# Single mutations in a minibinder against ureidoglycolate lyase

The target was ureidoglycolate lyase from *Zobellella*.

Target sequence: MTLTISAQPLTAAAFAPFGDVIESENQHQFYINDGKALRYHDIARVGIAGSEAHVGISLVDVSPWSLPLAVTLMEKHPKGSQAFIPLDDQPFLILVAPCGTTPAPGDIRAFVSNGRQGINYHADTWHHPIVSLQDQQRFIIVDRIGKDDNCDLHHLEPGQLEVVLG

Starting minibinder sequence: ESEPEREAREILERDDLSSHFKQQQLLQLARQGGEAARAVFDIYRAKKGSASPANRKFAKNLRVLAVVPPRAAELRELLRRE

All structures and outcomes described here were computed from models of the binding interface, and none was measured.

## Trial 1: Lys57→Arg

The Lys57→Arg mutation was predicted to weaken binding relative to the starting design. Lys57, in the binder's fourth helix, had rested against the target's Asp149 and Asp152, formed salt bridges with both, and donated a hydrogen bond to the backbone of Cys151. The arginine variant could not be placed on the target with confidence. Since arginine keeps the positive charge, the loss suggested that shape also mattered: a compact lysine amino group may fit among these three partners better than a broad, flat guanidinium group. Lysine was retained.

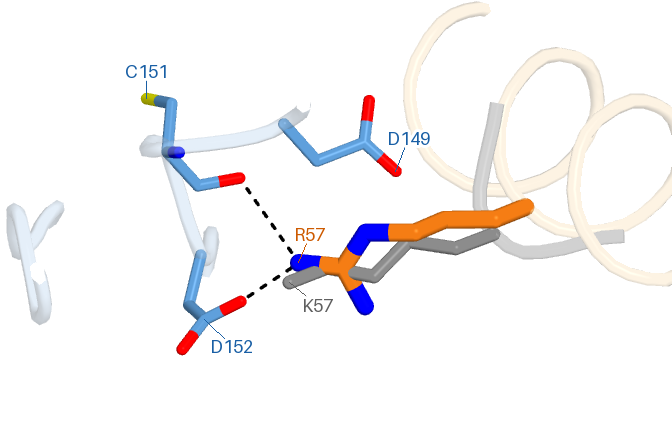
Lys57→Arg near the target's Asp149, Cys151 and Asp152, with the old side chain in gray, the new one in orange and target residues in blue. Here and below, any dashes link polar atoms that lie close in one sampled model; some don't hold up in repeat predictions, and the text doesn't count them.

## Trial 2: Asn61→His

With Asn61→His, predicted binding suffered greatly. The binder's Asn61, one helical turn beyond Lys57, had hydrogen-bonded to the backbone of the target's Cys151 and lain against Leu153. No reliable binding mode emerged for the variant. Histidine can form hydrogen bonds, but its ring is larger than an amide and presents its polar atoms differently, which may have spoiled the close approach to the target backbone. The mutation was discarded.

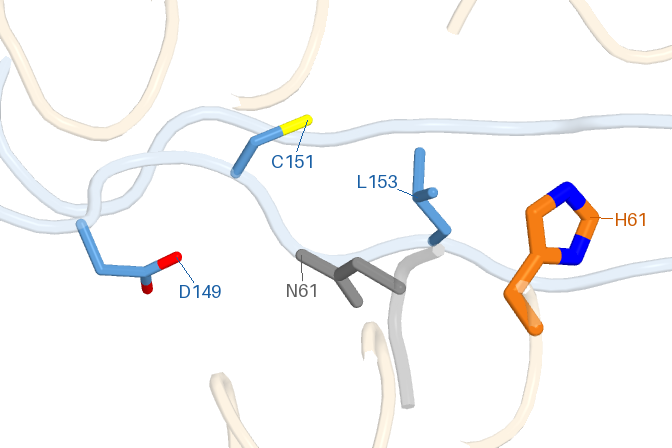
Asn61→His laid onto the earlier design's pose, with the target's Asp149, Cys151 and Leu153.

## Trial 3: Leu17→Arg

The outcome of Leu17→Arg was a large loss in predicted engagement of the target. Leu17 lay in a binder loop and only grazed the target's Gly146 and Lys147, yet the variant's position on the target was uncertain. Such faint contacts did not explain so large an effect. Repulsion from Lys147 was one possibility, and another was that leucine helped to hold the binder's own loop in shape. Leucine was kept.

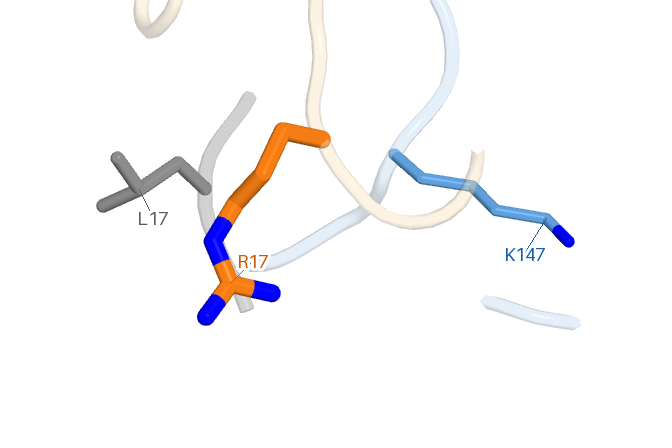
Leu17→Arg beside the target's Lys147.

## Trial 4: Ser19→Asp

Given Ser19→Asp, the model expected diminished binding. Ser19, near the start of the binder's second helix, had made only slight contact with the target's Lys147 and Asp149, and the variant had no dependable docked structure. Although aspartate could in principle pair with Lys147, this target loop also carries Asp148 and Asp149, so an added negative charge may have met more repulsion than attraction. The starting design remained the best design so far.

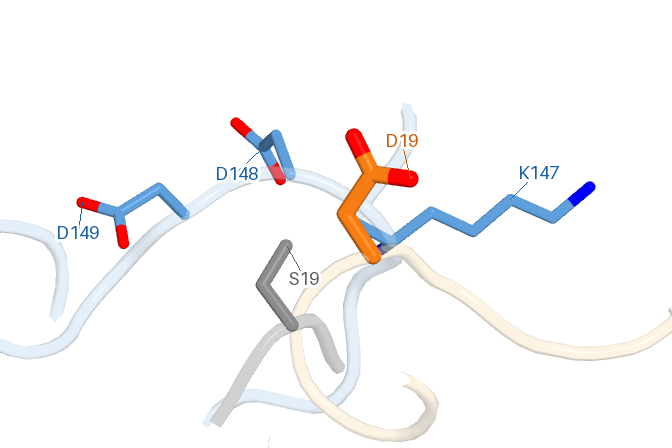
Ser19→Asp laid onto the earlier design's pose, with the target's Lys147, Asp148 and Asp149.

## Trial 5: Asn61→Phe

Predicted affinity for the Asn61→Phe variant fell sharply. The model found no convincing arrangement of the complex. Phenylalanine might have suited the target's hydrophobic Leu153, but its side chain cannot reproduce the asparagine's hydrogen bond to the Cys151 backbone. Together with the histidine result, this suggested that the position needed a small polar group and had little room for a ring. Asparagine stayed in place.

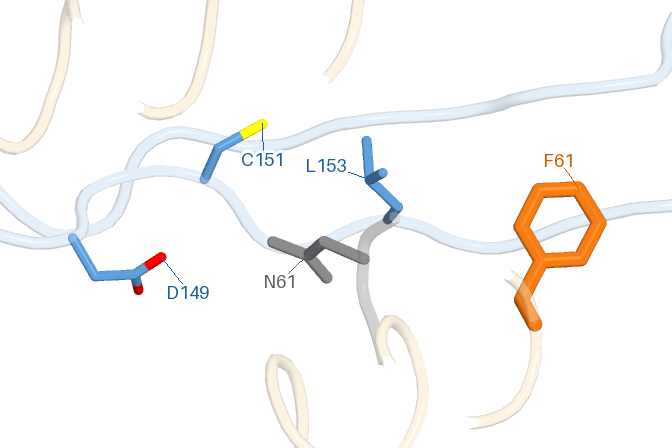
Asn61→Phe superimposed on the earlier design's pose, with the target's Asp149, Cys151 and Leu153.

## Trial 6: Ser19→Pro

The next mutation, Ser19→Pro, helped predicted binding. Where the binder's serine had merely brushed the target's Lys147 and Asp149, proline sat firmly against Asp148 and Asp149. Proline is often well tolerated at the beginning of a helix, where its restricted backbone can steady the first turn. It probably offered the target loop a rigid surface without the negative charge that aspartate had brought. This variant became the best design so far.

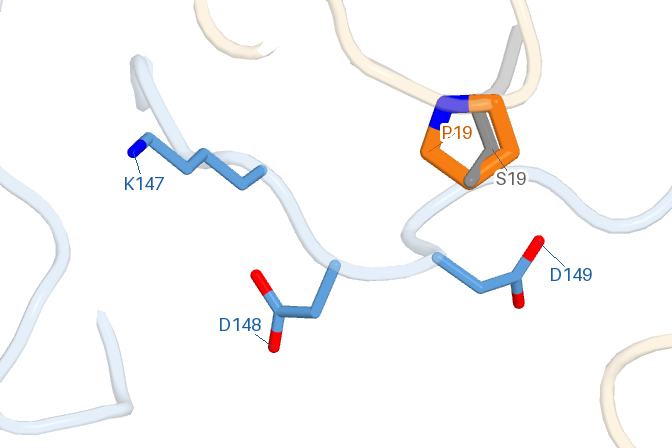
Ser19→Pro beside the target's Lys147, Asp148 and Asp149.

## Trial 7: Leu17→Tyr

Against the design carrying Pro19, Leu17→Tyr was a large regression in predicted binding. The binder's Leu17 had only a marginal contact with the target's Lys147, and the tyrosine variant could not be docked reliably. Because tyrosine is uncharged, repulsion from Lys147 could not account for both substitutions at this position. A role for leucine in shaping the binder loop would fit both, although the target contacts did not establish it. The mutation was not carried forward.

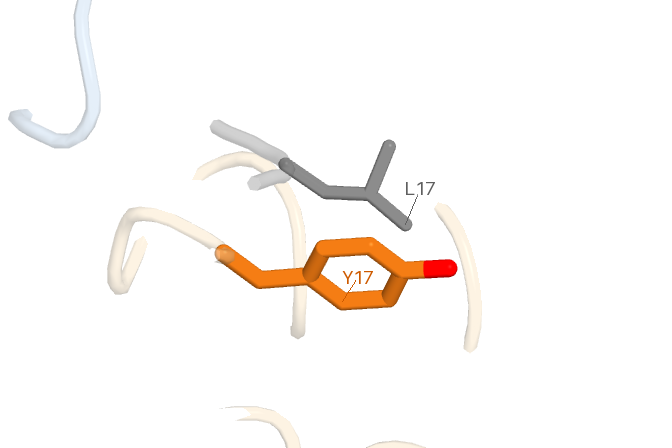
Leu17→Tyr laid onto the earlier design's pose, with no target residue close enough to be drawn.

## Trial 8: Lys57→Glu

In the case of Lys57→Glu, modelled binding deteriorated severely. The binder's lysine had bridged the target's Asp149 and Asp152 while hydrogen-bonding to the Cys151 backbone, and the variant yielded no trustworthy complex. Glutamate would place a negative charge between two carboxylates and has no side-chain donor for a backbone carbonyl. It probably turned a site of attraction into one of repulsion, and lysine was again retained.

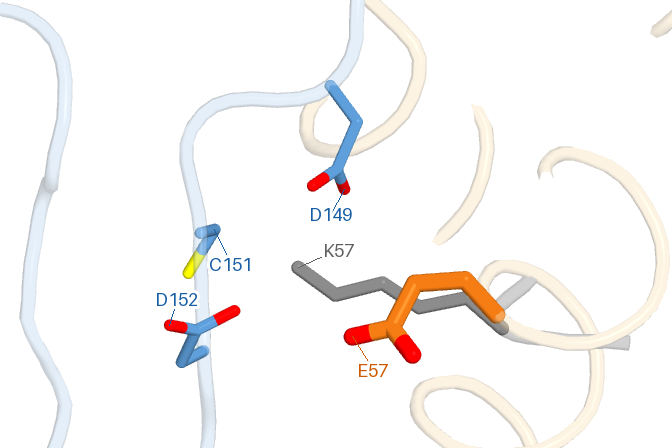
Lys57→Glu superimposed on the earlier design's pose, with the target's Asp149, Cys151 and Asp152.

## Trial 9: Val67→Glu

The result of Val67→Glu was an improvement in predicted engagement. At the end of the binder's fourth helix, valine had leaned against the target's His155, and glutamate preserved that contact. With no new partner appearing, the contacts left the gain unexplained. Glutamate is generally more favorable in a helix than β-branched valine, and it may also have suited the polar histidine better. The best design so far now carried Ser19→Pro/Val67→Glu.

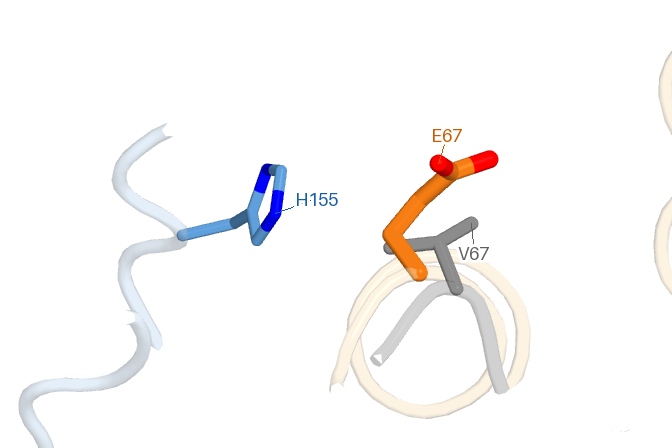
Val67→Glu beside the target's His155.

## Trial 10: Lys57→Arg

When Lys57→Arg was introduced into this newer design, the model expected much weaker binding. This time the contacts of the binder's arginine could be examined. It still lay against the target's Asp149 and formed a salt bridge with it, but both the salt bridge to Asp152 and the hydrogen bond to the Cys151 backbone were gone. Arginine thus reached only one of lysine's three partners, supporting the inference that the site required a particular geometry as well as a positive charge. The mutation was rejected.

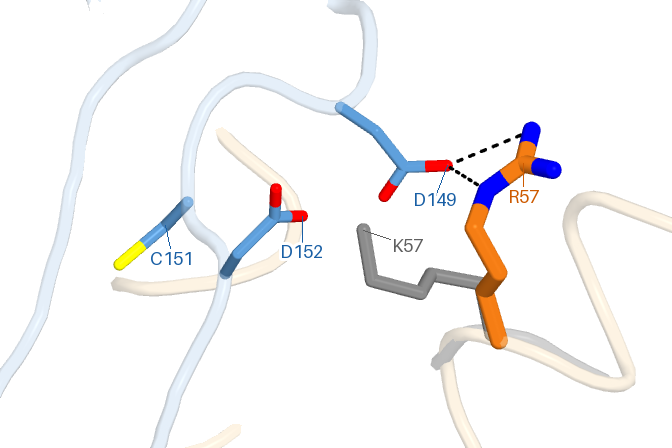
Lys57→Arg with the target's Asp149, Cys151 and Asp152.

## Trial 11: Pro69→Lys

Predicted affinity for the Pro69→Lys variant stayed about the same. Pro69, in the loop after the binder's fourth helix, had rested on the target's Thr72, whereas lysine found no lasting partner. Nearby, the target's His155 lost its contact with the binder's Glu67 and gained one with Val68. The proline's contact therefore appeared dispensable in this design, or else was offset by the rearrangement. The best design so far was unchanged and kept proline.

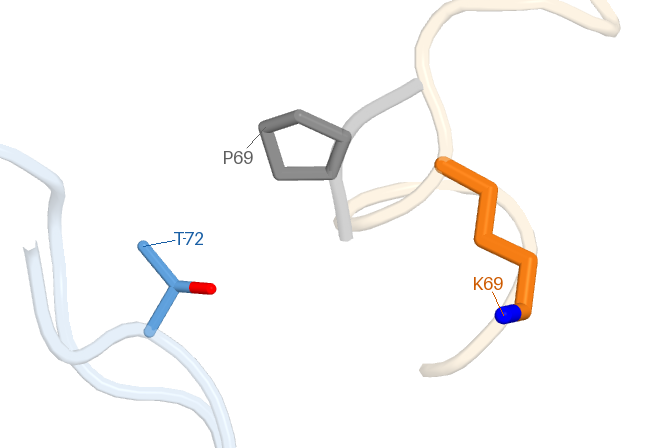
Pro69→Lys near the target's Thr72.

## Trial 12: Ser18→Gln

A further mutation, Ser18→Gln, strengthened predicted binding. In the loop before the binder's second helix, serine had grazed only the target's Gly146, while the longer glutamine made light contact with Arg144, Ile145 and Gly146. The binder's Pro19 also exchanged its contact with Asp149 for one with Lys147.

Farther away, the binder's Arg71 gained a salt bridge with the target's Glu157, although the binder's Glu67 came close to that same negative charge. Since glutamine's own contacts were faint, the benefit may have come partly from a small shift of the binder as a whole. Gln18 joined Pro19 and Glu67 in the best design so far.

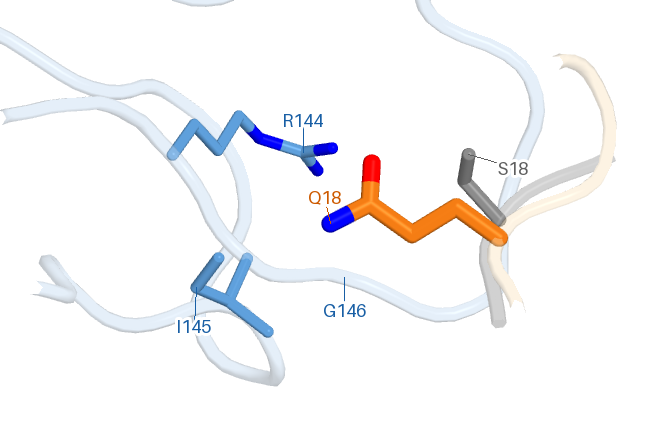
Ser18→Gln beside the target's Arg144, Ile145 and Gly146.

## Trial 13: Ile43→Val

Compared with the best design so far, Ile43→Val was a major setback for predicted binding. Neither residue at this position in the binder's third helix made a persistent contact with the target, so the interface offered no direct explanation. Valine is one carbon smaller than isoleucine, and the change may have loosened the internal packing that positions the binding helices. Isoleucine was kept.

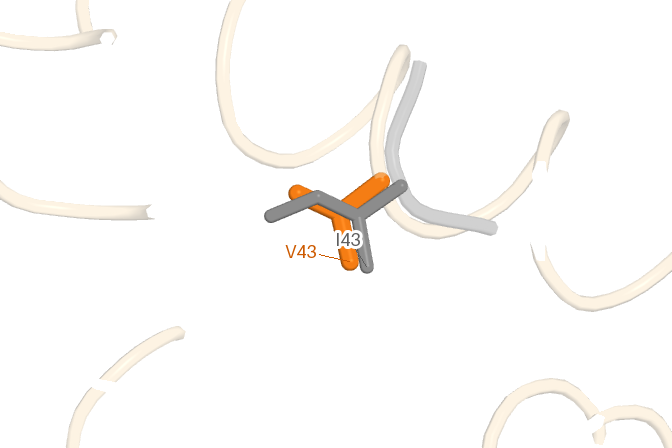
Ile43→Val, with no target residue near enough to be drawn.

## Trial 14: Pro69→Tyr

With Pro69→Tyr, predicted binding suffered. The binder's proline had been seated on the target's Thr72, whereas tyrosine only skimmed Leu73 and Pro129. Elsewhere in the binder, Pro19 moved from the target's Lys147 back to Asp149, Val68 gained a contact with His155, and Arg71 lost its salt bridge to Glu157. The close approach of like charges between Glu67 and Glu157 also disappeared.

Lysine had given up the Thr72 contact at no evident cost in an earlier design, so that loss alone was an unlikely cause. The bulky ring may instead have disturbed the arrangement that accompanied Gln18, including its salt bridge. Proline was retained.

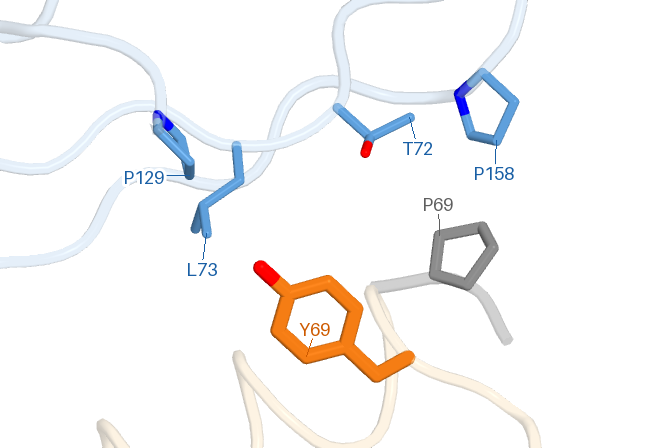
Pro69→Tyr with the target's Thr72, Leu73, Pro129 and Pro158.

## Trial 15: Asn61→Tyr

The consequence of Asn61→Tyr was a large loss of predicted binding. In place of the binder's asparagine, with its hydrogen bond to the target's Cys151 backbone and its contact with Leu153, tyrosine left the binding mode unresolved. Its hydroxyl can donate a hydrogen bond but lies much farther from the helix than the asparagine amide. The similar outcomes for histidine, phenylalanine and tyrosine suggested that a ring fitted poorly here whatever its polarity. The mutation was discarded.

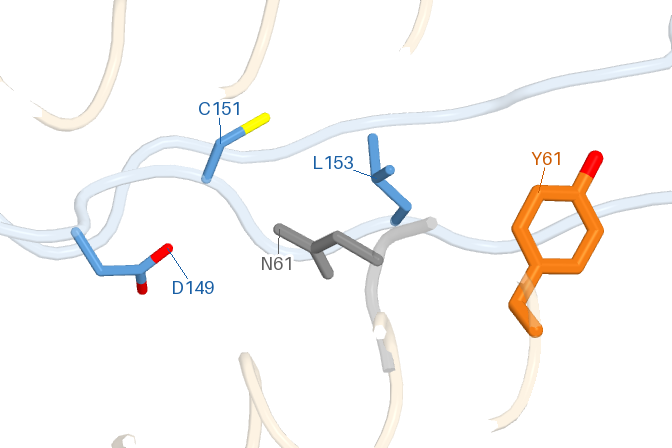
Asn61→Tyr laid onto the earlier design's pose, with the target's Asp149, Cys151 and Leu153.

## Trial 16: Val68→Leu

For Val68→Leu, the model expected greatly reduced binding. Val68, just beyond the binder's fourth helix, had rested against the target's Leu73, and leucine reached both Leu73 and Thr72. However, the binder's Pro69 lost its own contact with Thr72 and Arg71 lost its salt bridge to Glu157, while Pro19 regained contact with Asp149. The longer side chain seemed to gain its extra contact by displacing its neighbors. Valine was kept.

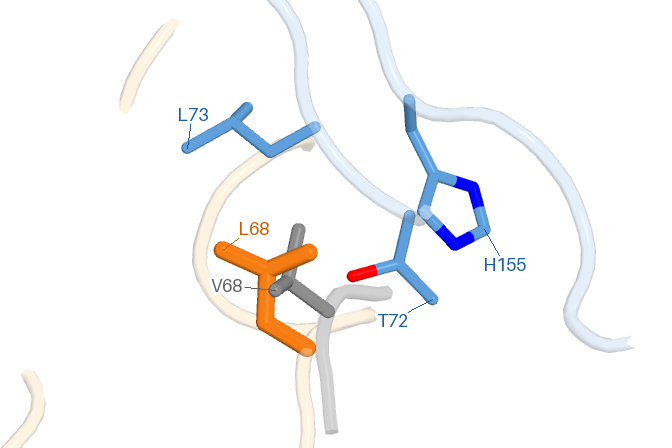
Val68→Leu with the target's Thr72, Leu73 and His155.

## The final design

The best design overall carried Ser18→Gln/Ser19→Pro/Val67→Glu. It was predicted to bind far better than the starting design, and its interface was modelled with confidence.

Final sequence: ESEPEREAREILERDDLQPHFKQQQLLQLARQGGEAARAVFDIYRAKKGSASPANRKFAKNLRVLAEVPPRAAELRELLRRE

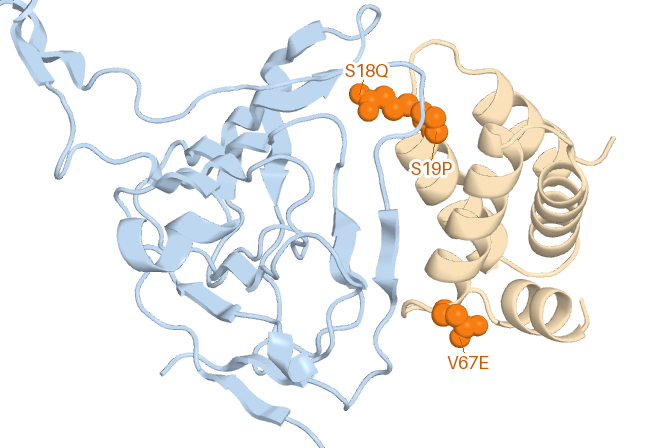
The whole final complex, with the target in pale blue, the binder in pale orange and the side chains that differ from the start as orange spheres.

## What the target wanted from a binder

At the center of the interface, the predictions favored lysine at binder position 57, pairing with the target's Asp149 and Asp152, and asparagine at 61, with both side chains hydrogen-bonding to the Cys151 backbone. Around them, the binder's His20 met Cys151, and the hydrophobic Val64 and Leu65 covered Leu153, although these three binder positions were never varied.

At one edge, the predictions favored glutamine at binder position 18 and a rigid, uncharged proline at 19, against the target's Lys147 and Asp148. At the other, they favored glutamate at 67, which lay against the target's His155 and hydrogen-bonded to it through the binder backbone, and a compact valine at 68 against Leu73. The binder's Pro69 on Thr72 and the salt bridge from its Arg71 to Glu157 completed this edge.

The predictions argued against arginine or glutamate at binder position 57, aromatic rings at 61, aspartate at 19, and the bulk of leucine at 68 or tyrosine at 69. They also favored leaving the binder's Leu17 and Ile43 intact, even though these residues made little or no contact with the target.